# Editing a nanobody against an HxlR-type protein

The starting design is a nanobody that lays its CDR3 loop across the helices of an HTH hxlR-type domain-containing protein from Actinomycetes, while its framework cradles the target's C-terminal stretch. All structures and binding effects here are model predictions, not experimental findings.

Target: MPRRSYDQYCAVARALDAVGERWSLLIVRELLGGPRRYTDLHADLPGVSTDILATRLKQLEGEGLVERRRLERPANATVYELTPRGAELRPVVEALARWGGPDLGDPRPTDAVREHWYTAVDS

Starting nanobody: EVQLVESGGGLVQPGGSLTLSCAASGFTVSDYWMAWYRQAPGKKRELVAGITSRGGAIYMDSVKGRFTISRDNAKNSVYLQMNSLRAEDTAVYYCARGPYDYFIFPSDGWSWGQGTLVTVSS

A model of the two together, with the target as the first chain:
């Protein structure tokens, strides 16, 4: 398994070794609200192939950021969820949203919109 | 002190129109994601429409083409124009301020109004 690393003794470079692949932080975004089934993750990441999603989930598991759990019958399905370490990425996703927000512009006709991206979490 | 005060709810016949208003104090509405949510009896609170700090508007499919969210910076207010109302639009409508300028992920830290009831019935 050739694992990409920047091989730099730098906290930013180490973070990017873990979550710097395309789709990785968007997967984290989708798990901030709690456990998700694979098919639901795939549906809410338009444009990701099943091969890439599976590879990214495996990489995130290997980094200790995501874990999977089997649901009991009758669902008998695997869910993915953030570990406590993975959940610490919330401020990173928030910073990306703030930095990227000025470039959002008007919604394009081809933009996907998902209601849960705007859901308030009850405290 | 952040406050959001909704008004404009009421009883309206199917096919009718109604304008909801949200007067904000304690912050500037153009600095935040502002949105209207609604909650029908026995259902979860759901997004209706939102407006970004830059003025981009997003609508859920169930209301697209019928509802318009807008902002009046001079009055520090947000509005929801509701046209072609249907019975399924009956709900308590809430004005909300997101915790950030551009909110696009599940989060806490929201500020809410008390809600205004819209009933669509003959």
């Amino acid at each position: 398994m050739p694992r990409r690393s920047y091989d730099q003794y730098c906290a930013v470079a180490r973070a990017l070794d873990a979550v710097g692949e395309r789709w990785s932080l968007l997967i984290v975004r989708e798990l901030l609200g709690g456990p998700r089934r694979y098919t639901d993750l795939h549906a809410d990441l338009p444009g990701v192939s099943t091969d890439i999603l599976a590879t990214r989930l495996k990489q995130l598991e290997g980094e200790g950021l995501v874990e999977r759990r089997r649901l009991e019958r009758p669902a008998n399905a695997t869910v993915y969820e953030l570990t406590p370490r993975g959940a610490e990425l919330r401020p990173v996703v928030e910073a990306l949203a703030r930095w990227g927000g000025p470039d959002l512009g008007d919604p394009r006709p081809t933009d996907a919109v998902r209601e849960h991206w705007y859901t308030a979490v009850d405290s | 002190e952040v406050q959001l005060v909704e008004s404009g709810g009421g009883l309206v016949q199917p096919g009718g129109s109604l304008t909801l208003s949200c007067a904000a104090s304690g912050f500037t509405v153009s600095d935040y994601w502002m949105a209207w949510y609604r909650q029908a009896p026995g259902k979860k609170r759901e997004l209706v429409a939102g407006i970004t700090s830059r003025g981009g508007a997003i609508y859920m499919d169930s209301v697209k083409g019928r509802f318009t969210i807008s902002r009046d910076n001079a009055k520090n207010s947000v509005y929801l124009q509701m046209n072609s109302l249907r019975a399924e639009d009956t709900a308590v409508y809430y004005c909300a301020r997101g915790p950030y300028d551009y909110f696009i992920f599940p989060s806490d830290g929201w500020s809410w109004g008390q809600g205004t009831l819209v009933t669509v019935s003959s």

Numbering is sequential along each chain and follows no antibody scheme. Binder W33, L47, I58, F103 and I104 surround target Y118, whose backbone hydrogen-bonds to binder Y37. In CDR3, Y100 hydrogen-bonds to target E94, F105 rests against target R29, V93, E94 and A97, and S107 pairs its backbone with target T119 and V121.

This design is the first reference. Every edit is made to the binder, and each design is built from and compared with the reference, the best design so far.

## 1. I104L/P106F/S107N

What does I104L/P106F/S107N do in CDR3?

Predicted binding is about the same, so the reference stays. In a shifted pose, L104 moves from target Y118 to A97 and R98, and F106 meets target L32, V93 and E94. Hydrogen bonds to target R90, E94, E115 and V121 disappear, perhaps offsetting the new packing.

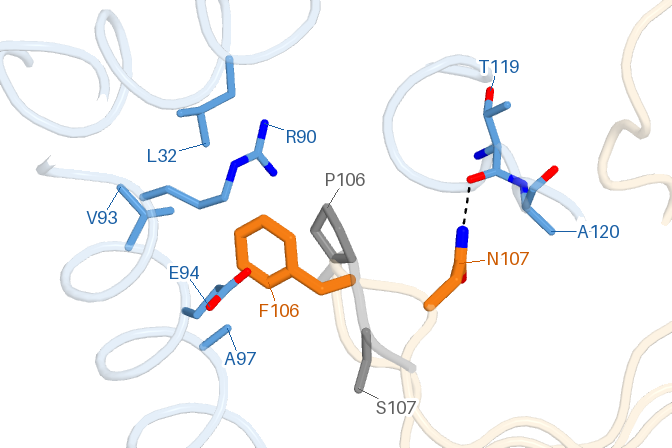
P106F and S107N near target L32, V93 and T119, with the old binder overlaid on the new pose, old side chains gray, new ones orange and target residues blue. The close-ups each come from a single predicted structure, whose polar contacts are dashed; the text counts only contacts that most of the models share.

## 2. I58Y/S107N

How does I58Y/S107N fare?

It is predicted to weaken binding. I58, in CDR2, touches target P107 and Y118, where a tyrosine may be too bulky. The variant cannot be placed reliably, so that remains a guess.

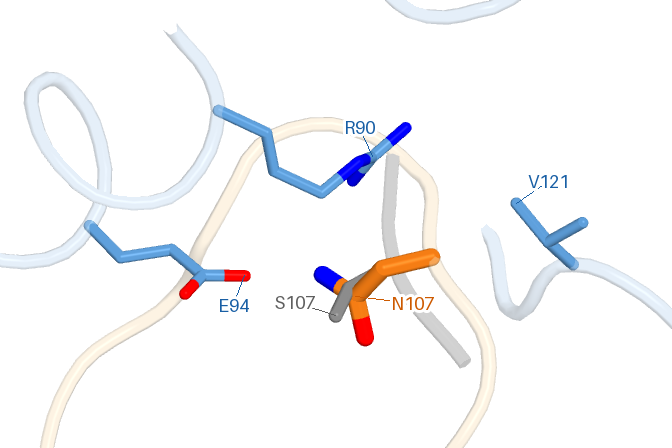
S107N, overlaid on the reference pose, near target R90, E94 and V121.

## 3. A57M/F103V/F105T

What follows from A57M/F103V/F105T?

These edits are predicted to diminish binding. A57 only grazes target P107, but F103 lies against target Y118 and T119, and F105 against the helices. The new pose is uncertain; short, branched side chains plausibly fail to reach those surfaces.

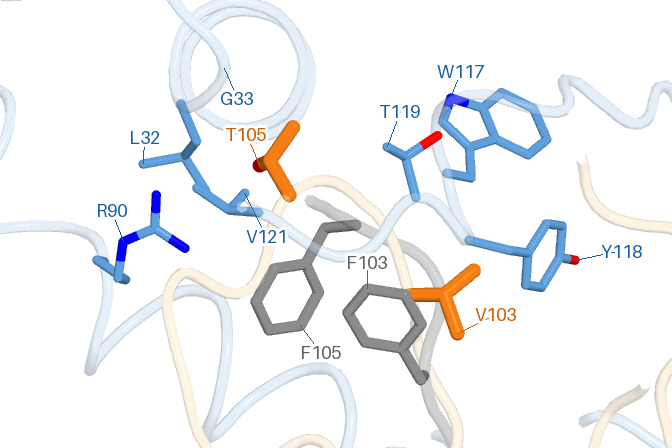
F105T and F103V, overlaid on the reference pose, near target L32, W117 and Y118.

## 4. F105Y/P106D/W110Y

Does F105Y/P106D/W110Y change binding?

Binding is predicted to weaken, and no dependable pose emerges. Aspartate removes proline's rigidity where the binder backbone bonds to target R90, and Y110 offers target A120 a smaller ring. No single edit can be blamed.

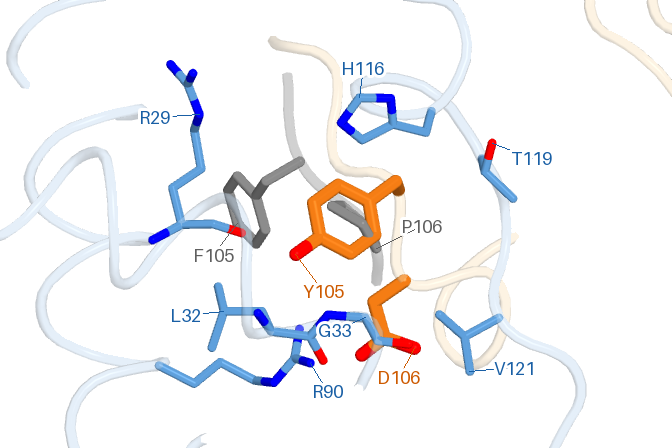
F105Y and P106D, overlaid on the reference pose, near target R29, R90 and H116.

## 5. Y102F/P106T

What is the effect of Y102F/P106T?

Predicted binding holds steady, and the reference is kept. The pose shifts, taking residue 102 from target G101 and P102 to W117 and Y118, while T106 makes only glancing contact. The F105 backbone now bonds to target R90 instead of W117, apparently an even trade.

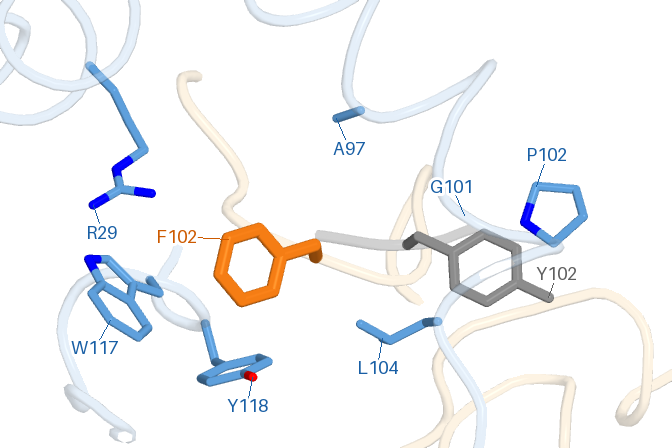
Y102F near target G101, P102, W117 and Y118.

## 6. Y100F/Y102F

What happens when Y100F/Y102F removes both hydroxyls?

Binding is predicted to stay level, so neither edit is kept. F100 still lies against target E94 and R98, and F102 against target G101 and P102. The lost hydrogen bond to target E94 therefore seems dispensable.

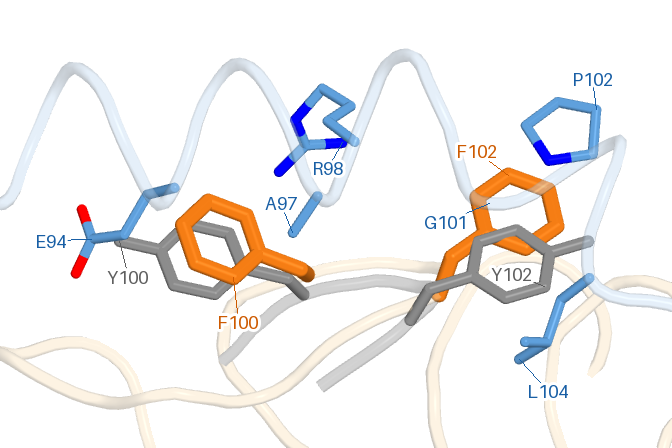
Y100F and Y102F beside target E94, R98, G101 and P102.

## 7. A57I/I58V/F103L

How does the all-hydrophobic exchange A57I/I58V/F103L turn out?

It is predicted to diminish binding. Both I58 and F103 border target Y118 in the reference, and trimming them may loosen that enclosure, although the variant's contacts are unresolved.

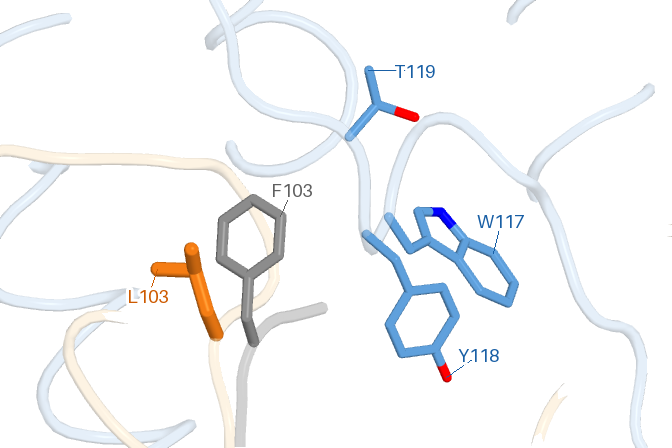
F103L beside target W117, Y118 and T119.

## 8. Y100F/F105Y

What comes of Y100F/F105Y?

Little changes in predicted binding, and the reference stands. F100 retains target R98 but loses E94. Y105 leaves target V93, E94 and A97 for L32, G33, H116 and V121, hydrogen-bonding to H116. Position 105 appears to have an alternative seat beside target R29.

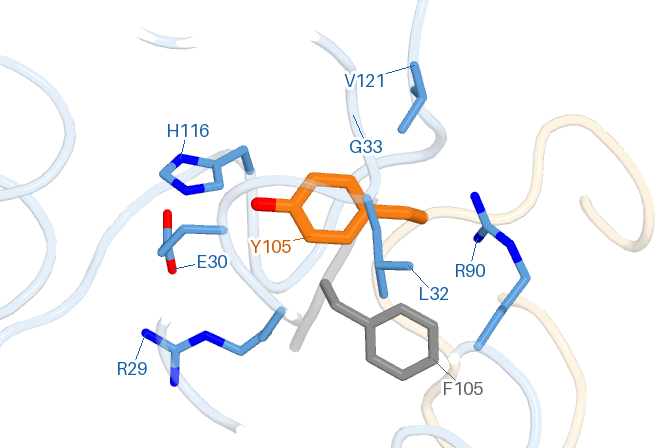
F105Y near target R29, L32 and H116, with the old binder overlaid on the new pose.

## 9. Y100D/Y102H/F105I

Where does Y100D/Y102H/F105I lead?

Weaker binding is predicted, with no trustworthy placement. Aspartate could be repelled by target E94, while histidine and isoleucine offer less nonpolar surface than the rings they replace.

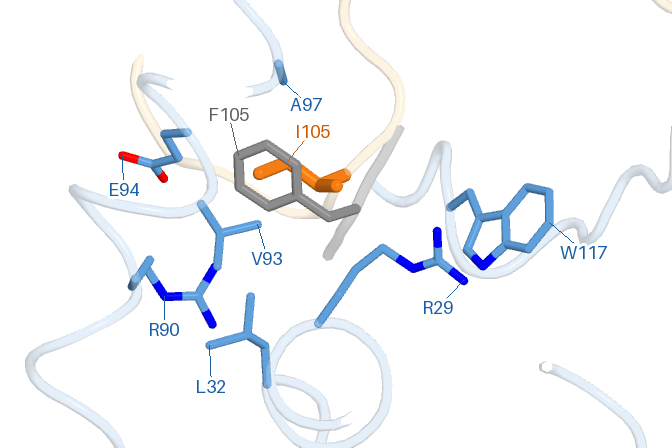
F105I among target R29, V93, A97 and W117.

## 10. Y102K/F103M/S107F

How does the interface respond to Y102K/F103M/S107F?

The combination is predicted to weaken binding. Flexible chains replace the rings against target P102 and Y118, and a bulky ring arrives where the binder backbone pairs with target T119 and V121. With the pose unsettled, any of these could be responsible.

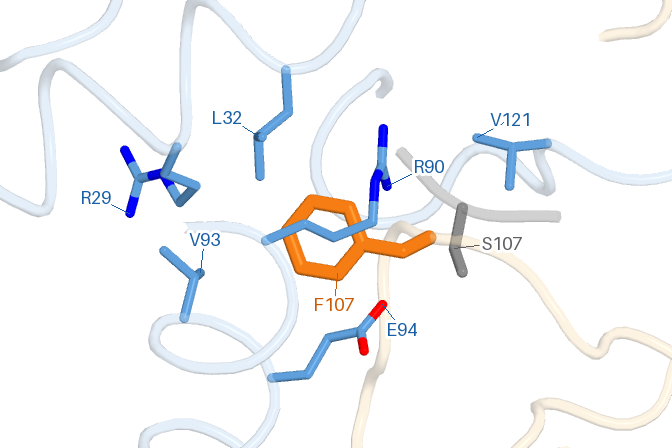
S107F near target R90, V93, E94 and V121.

## 11. Y100N/I104L

What does Y100N/I104L do?

It is predicted to strengthen binding and becomes the reference. N100 makes no lasting target contact, while L104 moves from target Y118 to R29 and W117. Leucine's different branching may suit that surface, or the smaller N100 may let the loop resettle. Backbone bonds from binder F105 to target W117 and from binder P106 to target R90 are lost, so contacts explain the gain only partly. I104L also appears in the neutral design 1 and cannot take sole credit.

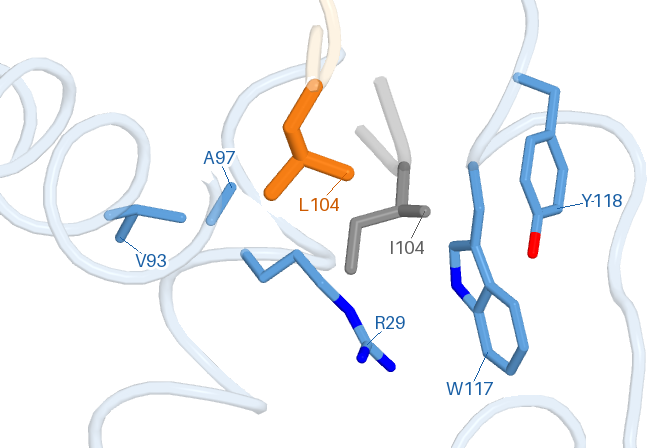
I104L near target R29, W117 and Y118.

## 12. R54L/Y102H

With Y100N/I104L carried forward, what does R54L/Y102H do?

The pair is predicted to diminish binding. In CDR2, R54 hydrogen-bonds to the backbone of target P102, which a leucine side chain cannot do. Histidine may also cover target G101 less well, though the new geometry is unclear.

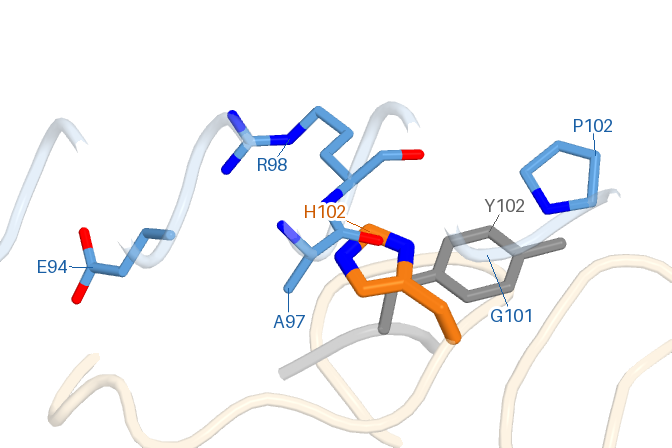
Y102H near target A97, R98, G101 and P102.

## 13. W33F/R54N/W110F

How does W33F/R54N/W110F compare?

Binding is predicted to weaken. The tryptophans touch target Y118 and A120, and R54 reaches target P102. Every replacement is smaller and may fall short, but there is no reliable structure to check this against.

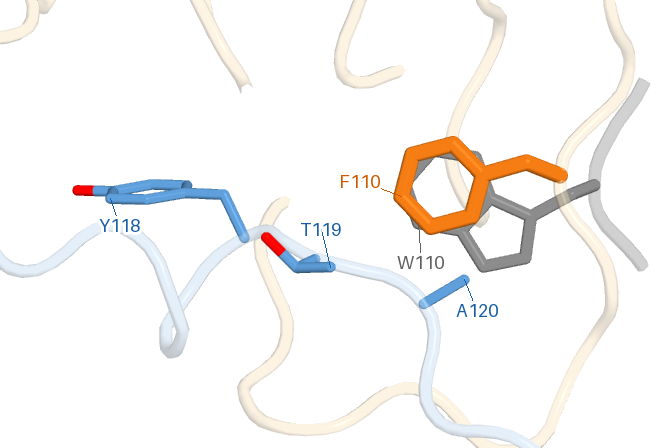
W110F beside target Y118, T119 and A120.

## 14. Y102L/F105L/S107D

What results from Y102L/F105L/S107D?

These edits are predicted to diminish binding sharply, and the pose is undetermined. In the reference, Y102 touches target G101, F105 touches target R29, L32 and V121, and S107 lies against target D122. Aspartate there could bring like charges together, while the leucines may lack reach.

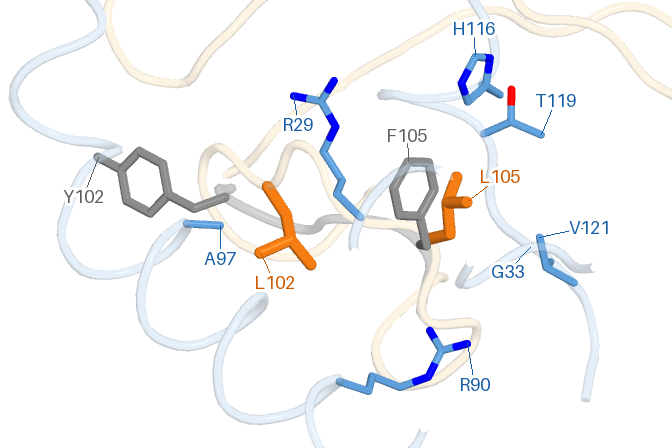
F105L and Y102L near target R29, A97, H116 and V121.

## 15. Y102F/F105M/P106F

How does Y102F/F105M/P106F fare?

It is predicted to boost binding greatly and becomes the reference. As the pose shifts, F102 moves from target G101 to A97 and R98. M105 lies along target R29, H116 and W117, keeping its backbone bond to R90. Where proline only brushed the surface, F106 meets target G33 and T119, and its backbone bonds to R90 and T119. Binder L104 and W110 gain contact with target Y118, although R54 loses its hydrogen bond.

Unlike proline, phenylalanine has a backbone NH to donate, and flexible methionine may make room for its ring. Y102F and P106F each appear in earlier neutral designs, suggesting that the benefit depends on the combination.

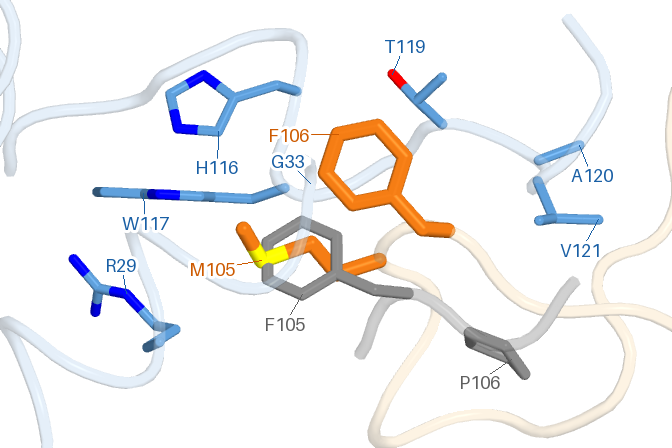
F105M and P106F among target R29, G33, H116, W117 and T119.

## 16. F102A/M105F

What does F102A/M105F do to this reference?

It is predicted to weaken binding severely, so the reference stays. In a shifted pose, A102 leaves target A97 and R98 and merely skims W117 and Y118. F105 keeps target R29 and W117 but loses H116 and the bond to R90. Binder F103 loses target V93 and E94, and F106 its backbone pairing with target T119. Either edit may unseat the loop.

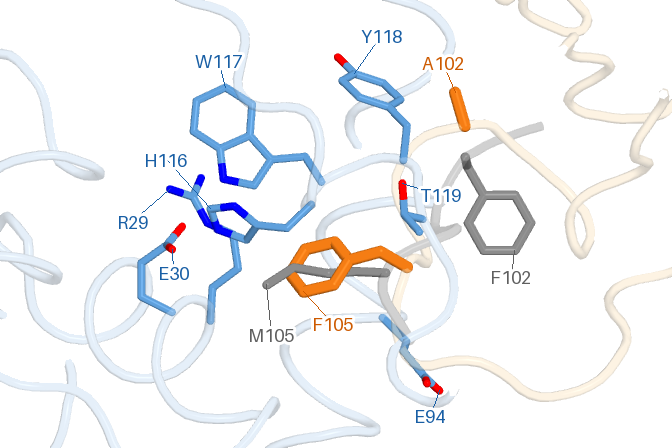
M105F and F102A near target R29, H116, W117 and Y118.

## What this target wants

The best design overall is design 15, which carries Y100N/Y102F/I104L/F105M/P106F and is predicted to bind far more strongly than the start.

Its sequence: EVQLVESGGGLVQPGGSLTLSCAASGFTVSDYWMAWYRQAPGKKRELVAGITSRGGAIYMDSVKGRFTISRDNAKNSVYLQMNSLRAEDTAVYYCARGPNDFFLMFSDGWSWGQGTLVTVSS

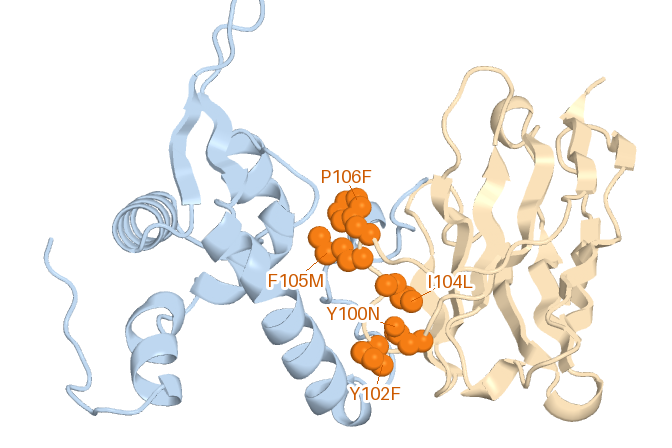
The whole final complex, with the target pale blue, the binder pale orange and side chains that differ from the start as orange spheres.

The predictions favor a hydrophobic enclosure for target Y118, built from binder W33, L47, I58, L104 and W110, with Y37 bonding to its backbone. Along the helices they favor aromatic rings at binder 102 and 103, covering target V93, E94, A97 and R98. Methionine at 105 with phenylalanine at 106 does best among the combinations tried, with the backbone of binder 105 to 107 bonding to target R90, T119 and V121. Binder position 100 needs neither a ring nor a bond to target E94.

The predictions discourage shrinking binder W33, R54 or W110, replacing I58, giving up the six-membered rings at 102 and 103, placing short branched side chains at 105, and adding bulk or negative charge at 107. Because the edits come in groups, these preferences are firmer for combinations than for any single residue.